# Substitutions in a nanobody against a Rhodococcus PqqD family protein

The target is a PqqD family protein from an unclassified Rhodococcus.

Target sequence: MSQTFVVEASRVTWTNSGVEIVILDLEGSQYFALNESGCELWPLLVNGTSRDDMIAKLVDEYKISEDVAAQDVDALLDGLLERNIVKVADGSI

Starting nanobody, numbered sequentially along the chain: QVQLVESGGGSVQAGGSLRLSCAASGSISSIKGMAWFRQAPGKGREGVAVIASATVYRDAVKGRFTISQDNAKNTLYLQMNSLKPEDTAMYYCAAARAVRYSFRLLYLDAVDYWGQGTQVTVSS

The two are predicted to dock like this:
């Protein structure tokens, strides 16, 4: 059973600079940035995505192993969830 | 060590304008981005605008506020036009160094430095 992760749009606003995603936390005292590789994943997260889809995206785009992609996706999701930038979506509608 | 000093706050009638400045000094080569935050009495601090590789604004200030910087003077600005009573707050300059949370894909910047703030008061 895969979970769906989605940006918490009520808490953040963002802009893609072409090299980074710059994210302003509307509710807190921080801003964040995602590097160029995070820019490939951010649109998926905006629409709602799974762990496996993000891994596949990185493998396809960067030709890295699935194990490396999984480590990086898990680190990204952990960081975004901890900061309330993304959430686990309620079940499918 | 980075020091941030705000100036340009004051009192203005609704519809007026103010320009905030923030002078940065110290180890400024490590700064990746700068921002303005604000805090009204009895409320939490909230993000207003950030300037890094792009600019991002809180929706409530889009079209009225402009964040900018002069790298030659190491100074951050916030031009505030069409001011409203709800813009009344202490405004803080903030700076972040790059922080890496992943070796290959991701970093998250985090604010490391804060100014002491400058008060903006907008009367109706």
């Amino acid at each position: 059973m895969s979970q769906t992760f989605v940006v918490e749009a009520s808490r953040v606003t963002w802009t893609n600079s072409g090299v980074e995603i710059v994210i302003l936390d509307l509710e807190g005292s921080q801003y964040f940035a995602l590097n160029e590789s995070g820019c490939e994943l951010w649109p998926l997260l905006v629409n709602g995505t799974s762990r496996d889809d993000m891994i596949a995206k990185l493998v396809d785009e960067y030709k890295i192993s699935e194990d490396v992609a999984a480590q990086d996706v898990d680190a990204l999701l952990d960081g975004l969830l901890e900061r309330n930038i993304v959430k686990v979506a309620d079940g499918s509608i | 060590q980075v020091q941030l000093v705000e100036s340009g706050g004051g009192s203005v009638q609704a519809g007026g304008s103010l320009r905030l400045s923030c002078a940065a000094s110290g180890s400024i080569s490590s700064i990746k981005g700068m921002a303005w935050f604000r805090q009204a009495p009895g409320k939490g601090r909230e993000g207003v605008a950030v300037i890094a590789s792009a600019t991002v604004y809180r929706d409530a200030v889009k079209g009225r506020f402009t964040i900018s910087q002069d790298n030659a003077k190491n100074t951050l600005y916030l031009q505030m036009n069409s001011l409203k009573p709800e813009d009344t707050a202490m405004y803080y300059c903030a700076a972040a160094r790059a922080v890496r949370y992943s070796f290959r894909l991701l970093y998250l910047d985090a604010v490391d430095y804060w100014g002491q703030g400058t008060q903006v008061t907008v009367s109706s």

All structures and binding effects described here are computed, and none has been measured.

## Y101F

Binder Tyr101, in CDR3, only grazes target Ala75. Is the Y101F design predicted to bind more poorly than the starting nanobody, which is the initial template?

Result: Yes, predicted binding is weaker, and the template stays. No reliable binding pose emerges. Phenylalanine lacks only the hydroxyl, which suggests that this group matters, though the faint original contact does not explain why.

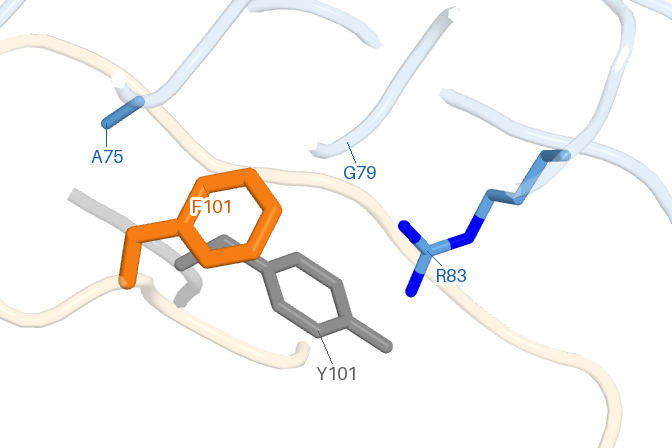
Y101F near target Ala75, Gly79 and Arg83, with the old side chain gray, the new one orange and target residues blue. Each close-up shows one of several predicted models, with close polar atoms joined by dashes; the text goes by what most predictions agree on, which may be fewer bonds.

## A35W

Binder Ala35, in CDR1, rests against target Tyr31. With A35W, would the nanobody be expected to hold the target more firmly?

Result: No, less firmly in the prediction, and its placement becomes uncertain. The space beside target Tyr31 probably accommodates a methyl group but not an indole ring.

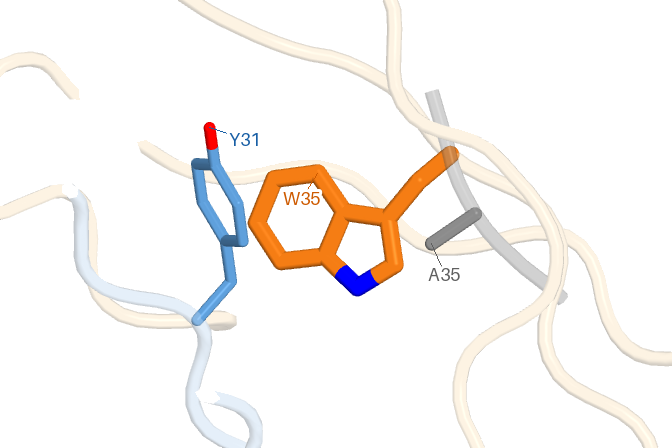
A35W beside target Tyr31.

## Y107F

Binder Tyr107, in CDR3, lightly brushes target Ala33 and Leu34. Could Y107F boost the predicted affinity?

Result: No, it likely stays level, and tyrosine is retained. Phenylalanine settles against target Leu34, Gly79 and Leu80, but this nonpolar contact brings no clear advantage.

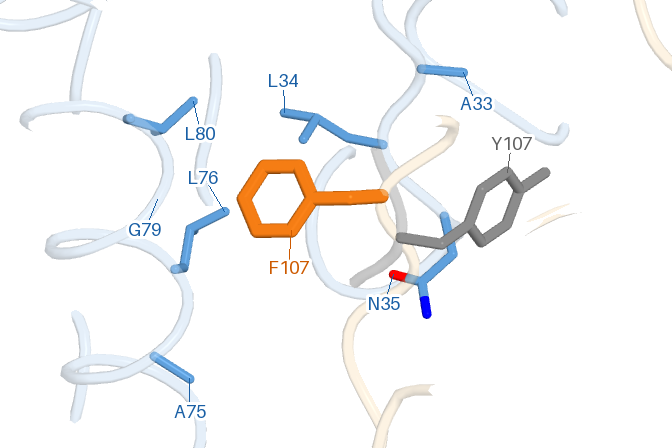
Y107F with target Ala33, Leu34, Gly79 and Leu80 among its neighbors.

## V56D

Binder Val56, in CDR2, sits against target Thr13, Trp14, Val22 and Leu24. Is V56D bad news for modelled binding?

Result: Yes, it is bad news, and the complex cannot be modelled with confidence. Aspartate would have to shed water to lie on this largely nonpolar patch, probably with little compensation.

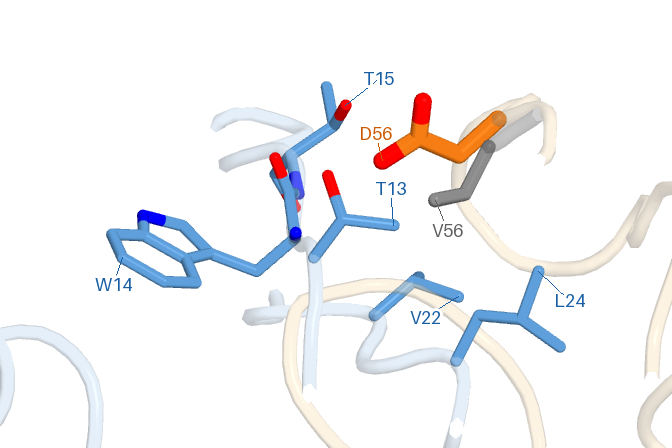
V56D laid onto the template's pose, near target Thr13, Trp14, Val22 and Leu24.

## S53Y

Binder Ser53, in CDR2, hydrogen-bonds to target Ser17 and Glu20. Is it true that S53Y binds more poorly than the template in the prediction?

Result: Yes, it does, and no dependable pose is found. Tyrosine also has a hydroxyl, but its ring probably carries that group too far out to replace serine's bonds and may crowd the site.

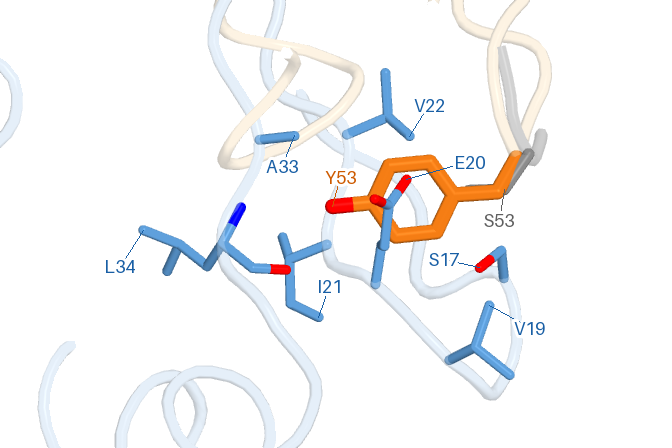
S53Y laid onto the template's pose, near target Ser17, Val19 and Glu20.

## Y57S

Binder Tyr57, in CDR2, makes only glancing contact with target Thr13 and Leu24. Would Y57S give a firmer predicted hold?

Result: No, the hold is about as firm as before, so the template stands. Serine skims the same residues, while binder Ser53 gains packing against target Glu20. The ring at position 57 appears to contribute little.

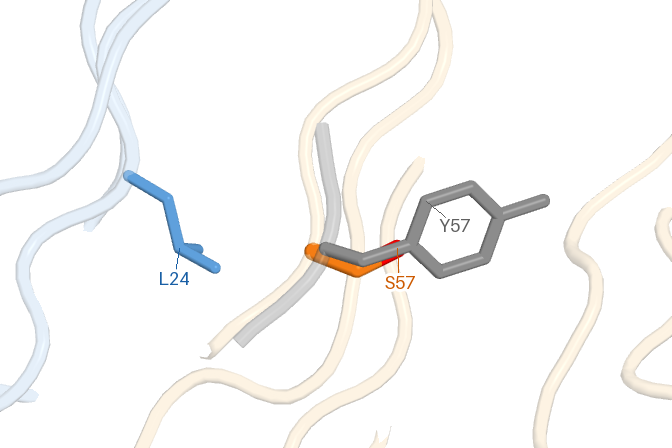
Y57S beside target Leu24.

## L108I

Binder Leu108, in CDR3, leans on target Phe32. Could L108I raise the computed affinity?

Result: Yes, it likely does, and this design becomes the template. Isoleucine keeps target Phe32 and reaches target Arg83, although binder Ala35 loses contact with target Tyr31. Branching closer to the backbone may fit this surface better while preserving hydrophobic character.

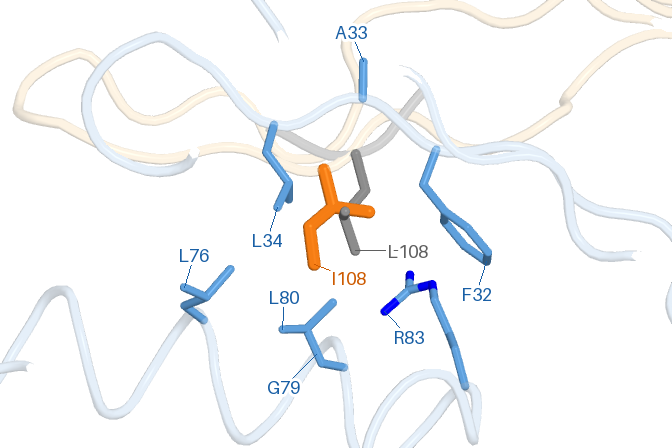
L108I near target Phe32, Leu34 and Arg83.

## S102I

Binder Ser102, in CDR3, just reaches target Asp72. Does S102I spell trouble for predicted binding?

Result: Yes, serious trouble: the design fares far worse and has no trustworthy pose. A bulky hydrocarbon is probably a poor neighbor for the target's carboxylate, and it may also distort the loop.

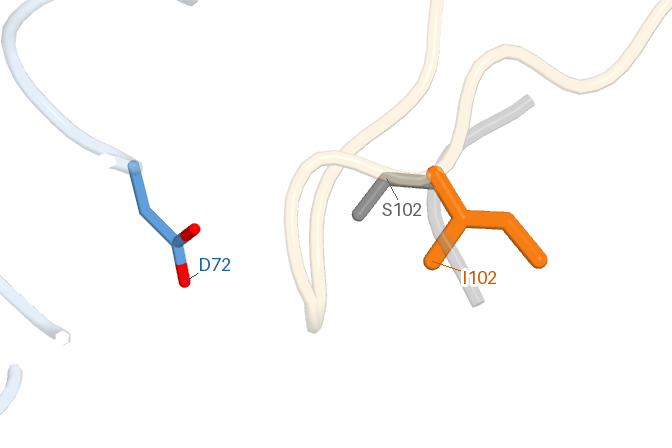
S102I beside target Asp72.

## Y107F on the L108I template

Binder Tyr107 now lies against target Asn35. In this setting, is Y107F expected to bind more poorly than the template?

Result: No, predicted binding is comparable, and the substitution is left out. Phenylalanine meets target Phe32, Leu34, Leu76 and Leu80. Binder Ala35, Ala54 and Arg104 also gain contacts with target Tyr31, Thr15 and Tyr62, respectively. Broader contact alone does not make a better design.

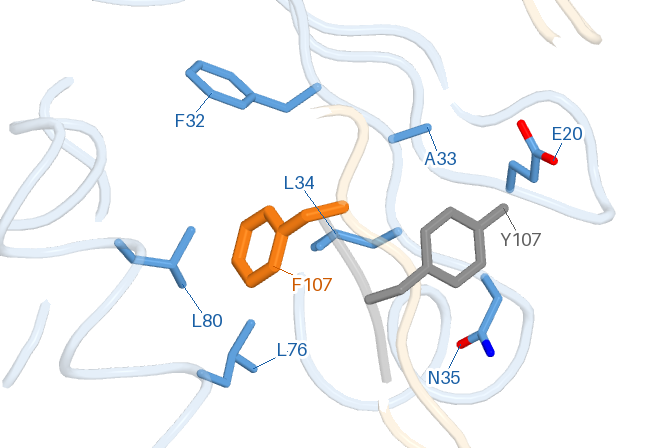
Y107F among target Phe32, Leu34, Asn35, Leu76 and Leu80.

## L106F

Binder Leu106, in CDR3, contacts target Leu76. With L106F, would the modelled nanobody hold on more firmly?

Result: No, about as firmly as before, and leucine stays. Phenylalanine touches target Ala75 and Leu76 and adds a backbone-mediated hydrogen bond with target Asn35. This helical surface seems to accept either hydrophobic side chain.

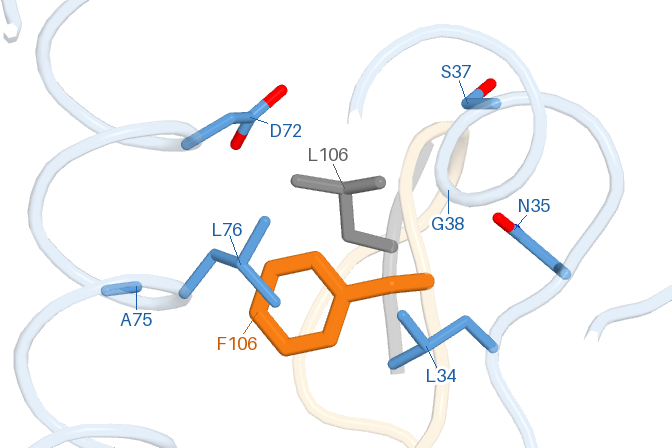
L106F near target Asn35, Ala75 and Leu76.

## A54L

Binder Ala54, in CDR2, rests on target Ser17. Could A54L strengthen predicted binding?

Result: No, it likely reduces binding. Leucine spreads across target Thr15, Ser17, Glu20, Ile21 and Val22, and contacts appear elsewhere with target Thr15, Tyr31 and Val68. However, binder Ser53 loses its hydrogen bond to target Ser17, and binder Leu106 and Ile108 lose their packing against target Leu76 and Arg83. The extra bulk may shift the nanobody away from more useful interactions.

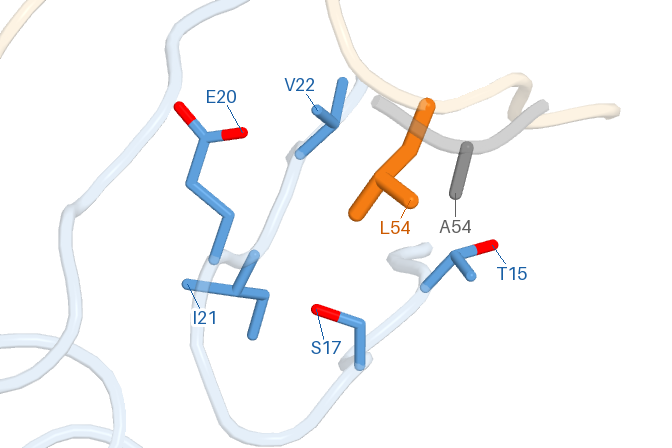
A54L among target Thr15, Ser17, Glu20, Ile21 and Val22.

## G33S

Binder Gly33, in CDR1, hydrogen-bonds through its backbone to target Tyr31. Is G33S bad news for computed binding?

Result: No, it is good news, and G33S joins the template. Serine keeps the backbone bond and adds its own hydrogen bond and packing with target Tyr31. Binder Ala35 and Phe37 also gain contact with that tyrosine, and binder Arg45 forms a backbone-mediated bond with target Ser29. A small polar side chain probably completes the pocket around the target's ring.

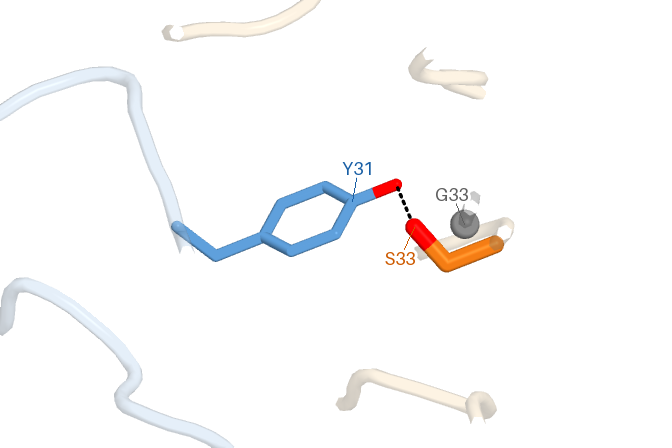
G33S beside target Tyr31.

## I108K

In this template, binder Ile108 only skims target Tyr31, Phe32 and Ala33. Is it true that I108K has weaker predicted binding?

Result: Yes, it does. Lysine merely grazes target Arg83, binder Lys32 loses its salt bridge to target Glu20, and binder Ala96 loses contact with target Tyr31. A positive charge near the arginine may unsettle the wider interface.

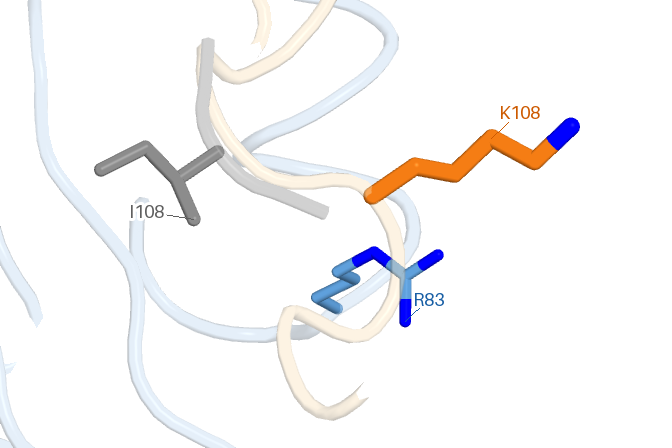
I108K near target Arg83, with the old binder laid onto the new pose.

## I108P

Binder Ile108 still lies at the fringe of target Tyr31, Phe32 and Ala33. Would I108P be expected to tighten the hold?

Result: No, the predicted hold is far weaker, with no convincing pose. Proline restricts the backbone and lacks an amide hydrogen, which may keep CDR3 from lying along this target strand.

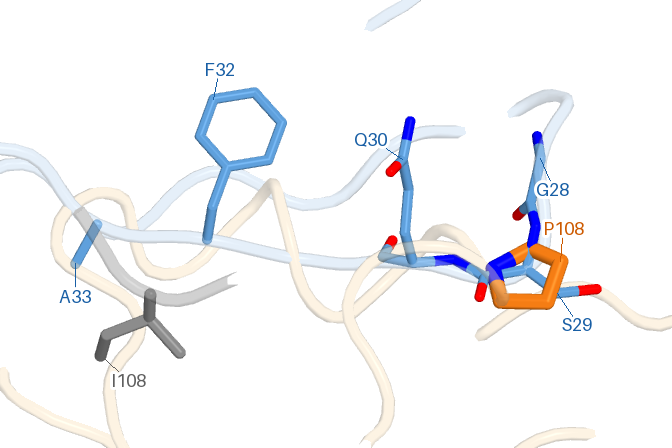
I108P laid onto the template's pose, near target Gln30, Phe32 and Ala33.

## V50M

Binder Val50, in CDR2, nestles against target Val22, Leu24 and Tyr31. Could V50M boost the modelled affinity?

Result: No, it likely reduces it sharply, and the nanobody cannot be placed reliably. Methionine is also hydrophobic, but it is probably too long for the space beside target Tyr31.

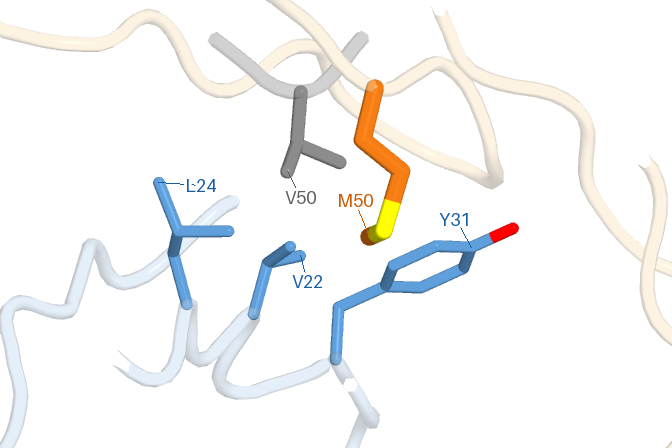
V50M among target Val22, Leu24 and Tyr31.

## V56L

Binder Val56 covers target Thr13, Trp14, Val22 and Leu24. Is V56L bad news for predicted binding?

Result: No, it is good news, and V56L is carried forward. Leucine keeps those contacts and extends to target Thr15 and Ile23. Binder Arg45 and Ser53 add interactions with target Ser29 and Glu20, while binder Ala52 releases target Val22, and binder Ala54 and Thr55 release target Thr15. The patch that disfavors aspartate seems to reward fuller hydrophobic coverage.

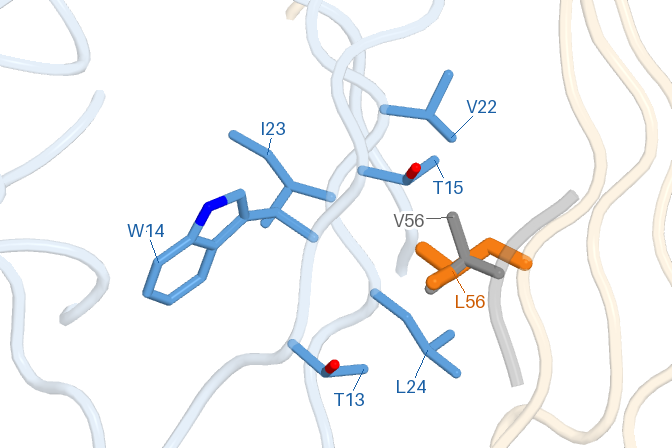
V56L against target Thr13, Trp14, Thr15, Val22, Ile23 and Leu24.

## D112K

Binder Asp112, in CDR3, has no consistent contact with the target. Is the D112K design predicted to bind more poorly than the template?

Result: No, it is predicted to bind more strongly and becomes the template. Lysine makes no lasting contact either. Backbone-mediated hydrogen bonds appear between binder Phe103 and target Asp72, and between binder Leu105 and target Asn35 and Ser37, while binder Asp109 loses its salt bridge to target Arg83. The effect is probably indirect, through loop shape or general attraction to this acidic target.

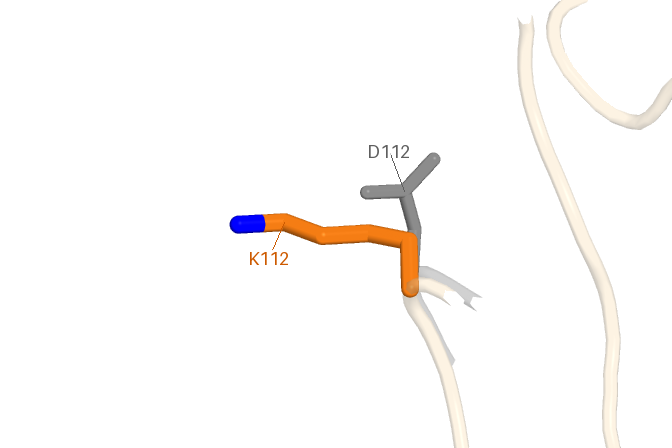
D112K, with no target residue close enough to be drawn.

## I108P on the D112K template

Binder Ile108 now presses against target Phe32 and Leu34. Would I108P give a firmer modelled hold here?

Result: No, a far weaker one, and the pose is again unresolved. Proline probably sacrifices the hydrophobic contact and disturbs the flanking backbone bonds, from binder Tyr107 to target Asn35 and from binder Asp109 to target Ala33.

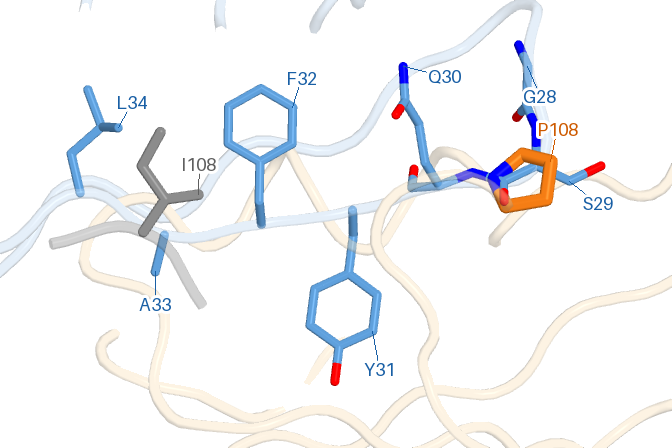
I108P laid onto the template's pose, near target Phe32, Ala33 and Leu34.

## G33S+V56L+L108I+D112K

The best design carries G33S+V56L+L108I+D112K. It is predicted to bind far better than the starting nanobody, and its interface is modelled with confidence.

Final sequence: QVQLVESGGGSVQAGGSLRLSCAASGSISSIKSMAWFRQAPGKGREGVAVIASATLYRDAVKGRFTISQDNAKNTLYLQMNSLKPEDTAMYYCAAARAVRYSFRLLYIDAVKYWGQGTQVTVSS

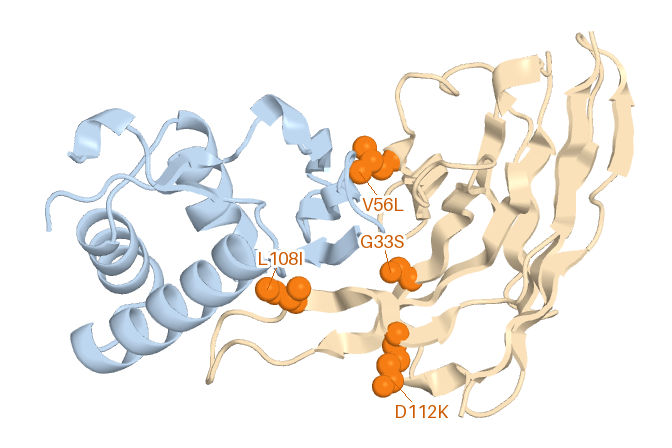
The whole final complex, with the target pale blue, the binder pale orange and side chains that differ from the start as orange spheres.

## What does this target want from a binder?

The predictions favor a close-fitting pocket around target Tyr31, lined by binder Ser33, Ala35, Phe37, Val50, Ala96 and Val111. A small hydrogen-bonding side chain suits position 33, and compact nonpolar ones suit 35 and 50.

In CDR2, they favor hydrophobic leucine at 56, over target Trp14, Val22 and Leu24. Small residues suit 53 and 54, preserving the bonds from binder Ser53 to target Ser17 and Glu20.

In CDR3, they favor isoleucine at 108 against target Phe32 and Leu34, within a backbone able to pair with target Ala33 and Asn35. Hydroxyl-bearing binder Tyr101 and Ser102 are preferred, and in the final model they hydrogen-bond to target Arg83 and Asp72. Lysine does better than aspartate at 112 without steady contact. Phenylalanine at 106 or 107 makes little difference, as does serine at 57 in CDR2.

The predictions argue against added bulk at binder positions 35, 50, 53 and 54, a negative charge at 56, nonpolar replacements at 101 and 102, and lysine or especially proline at 108.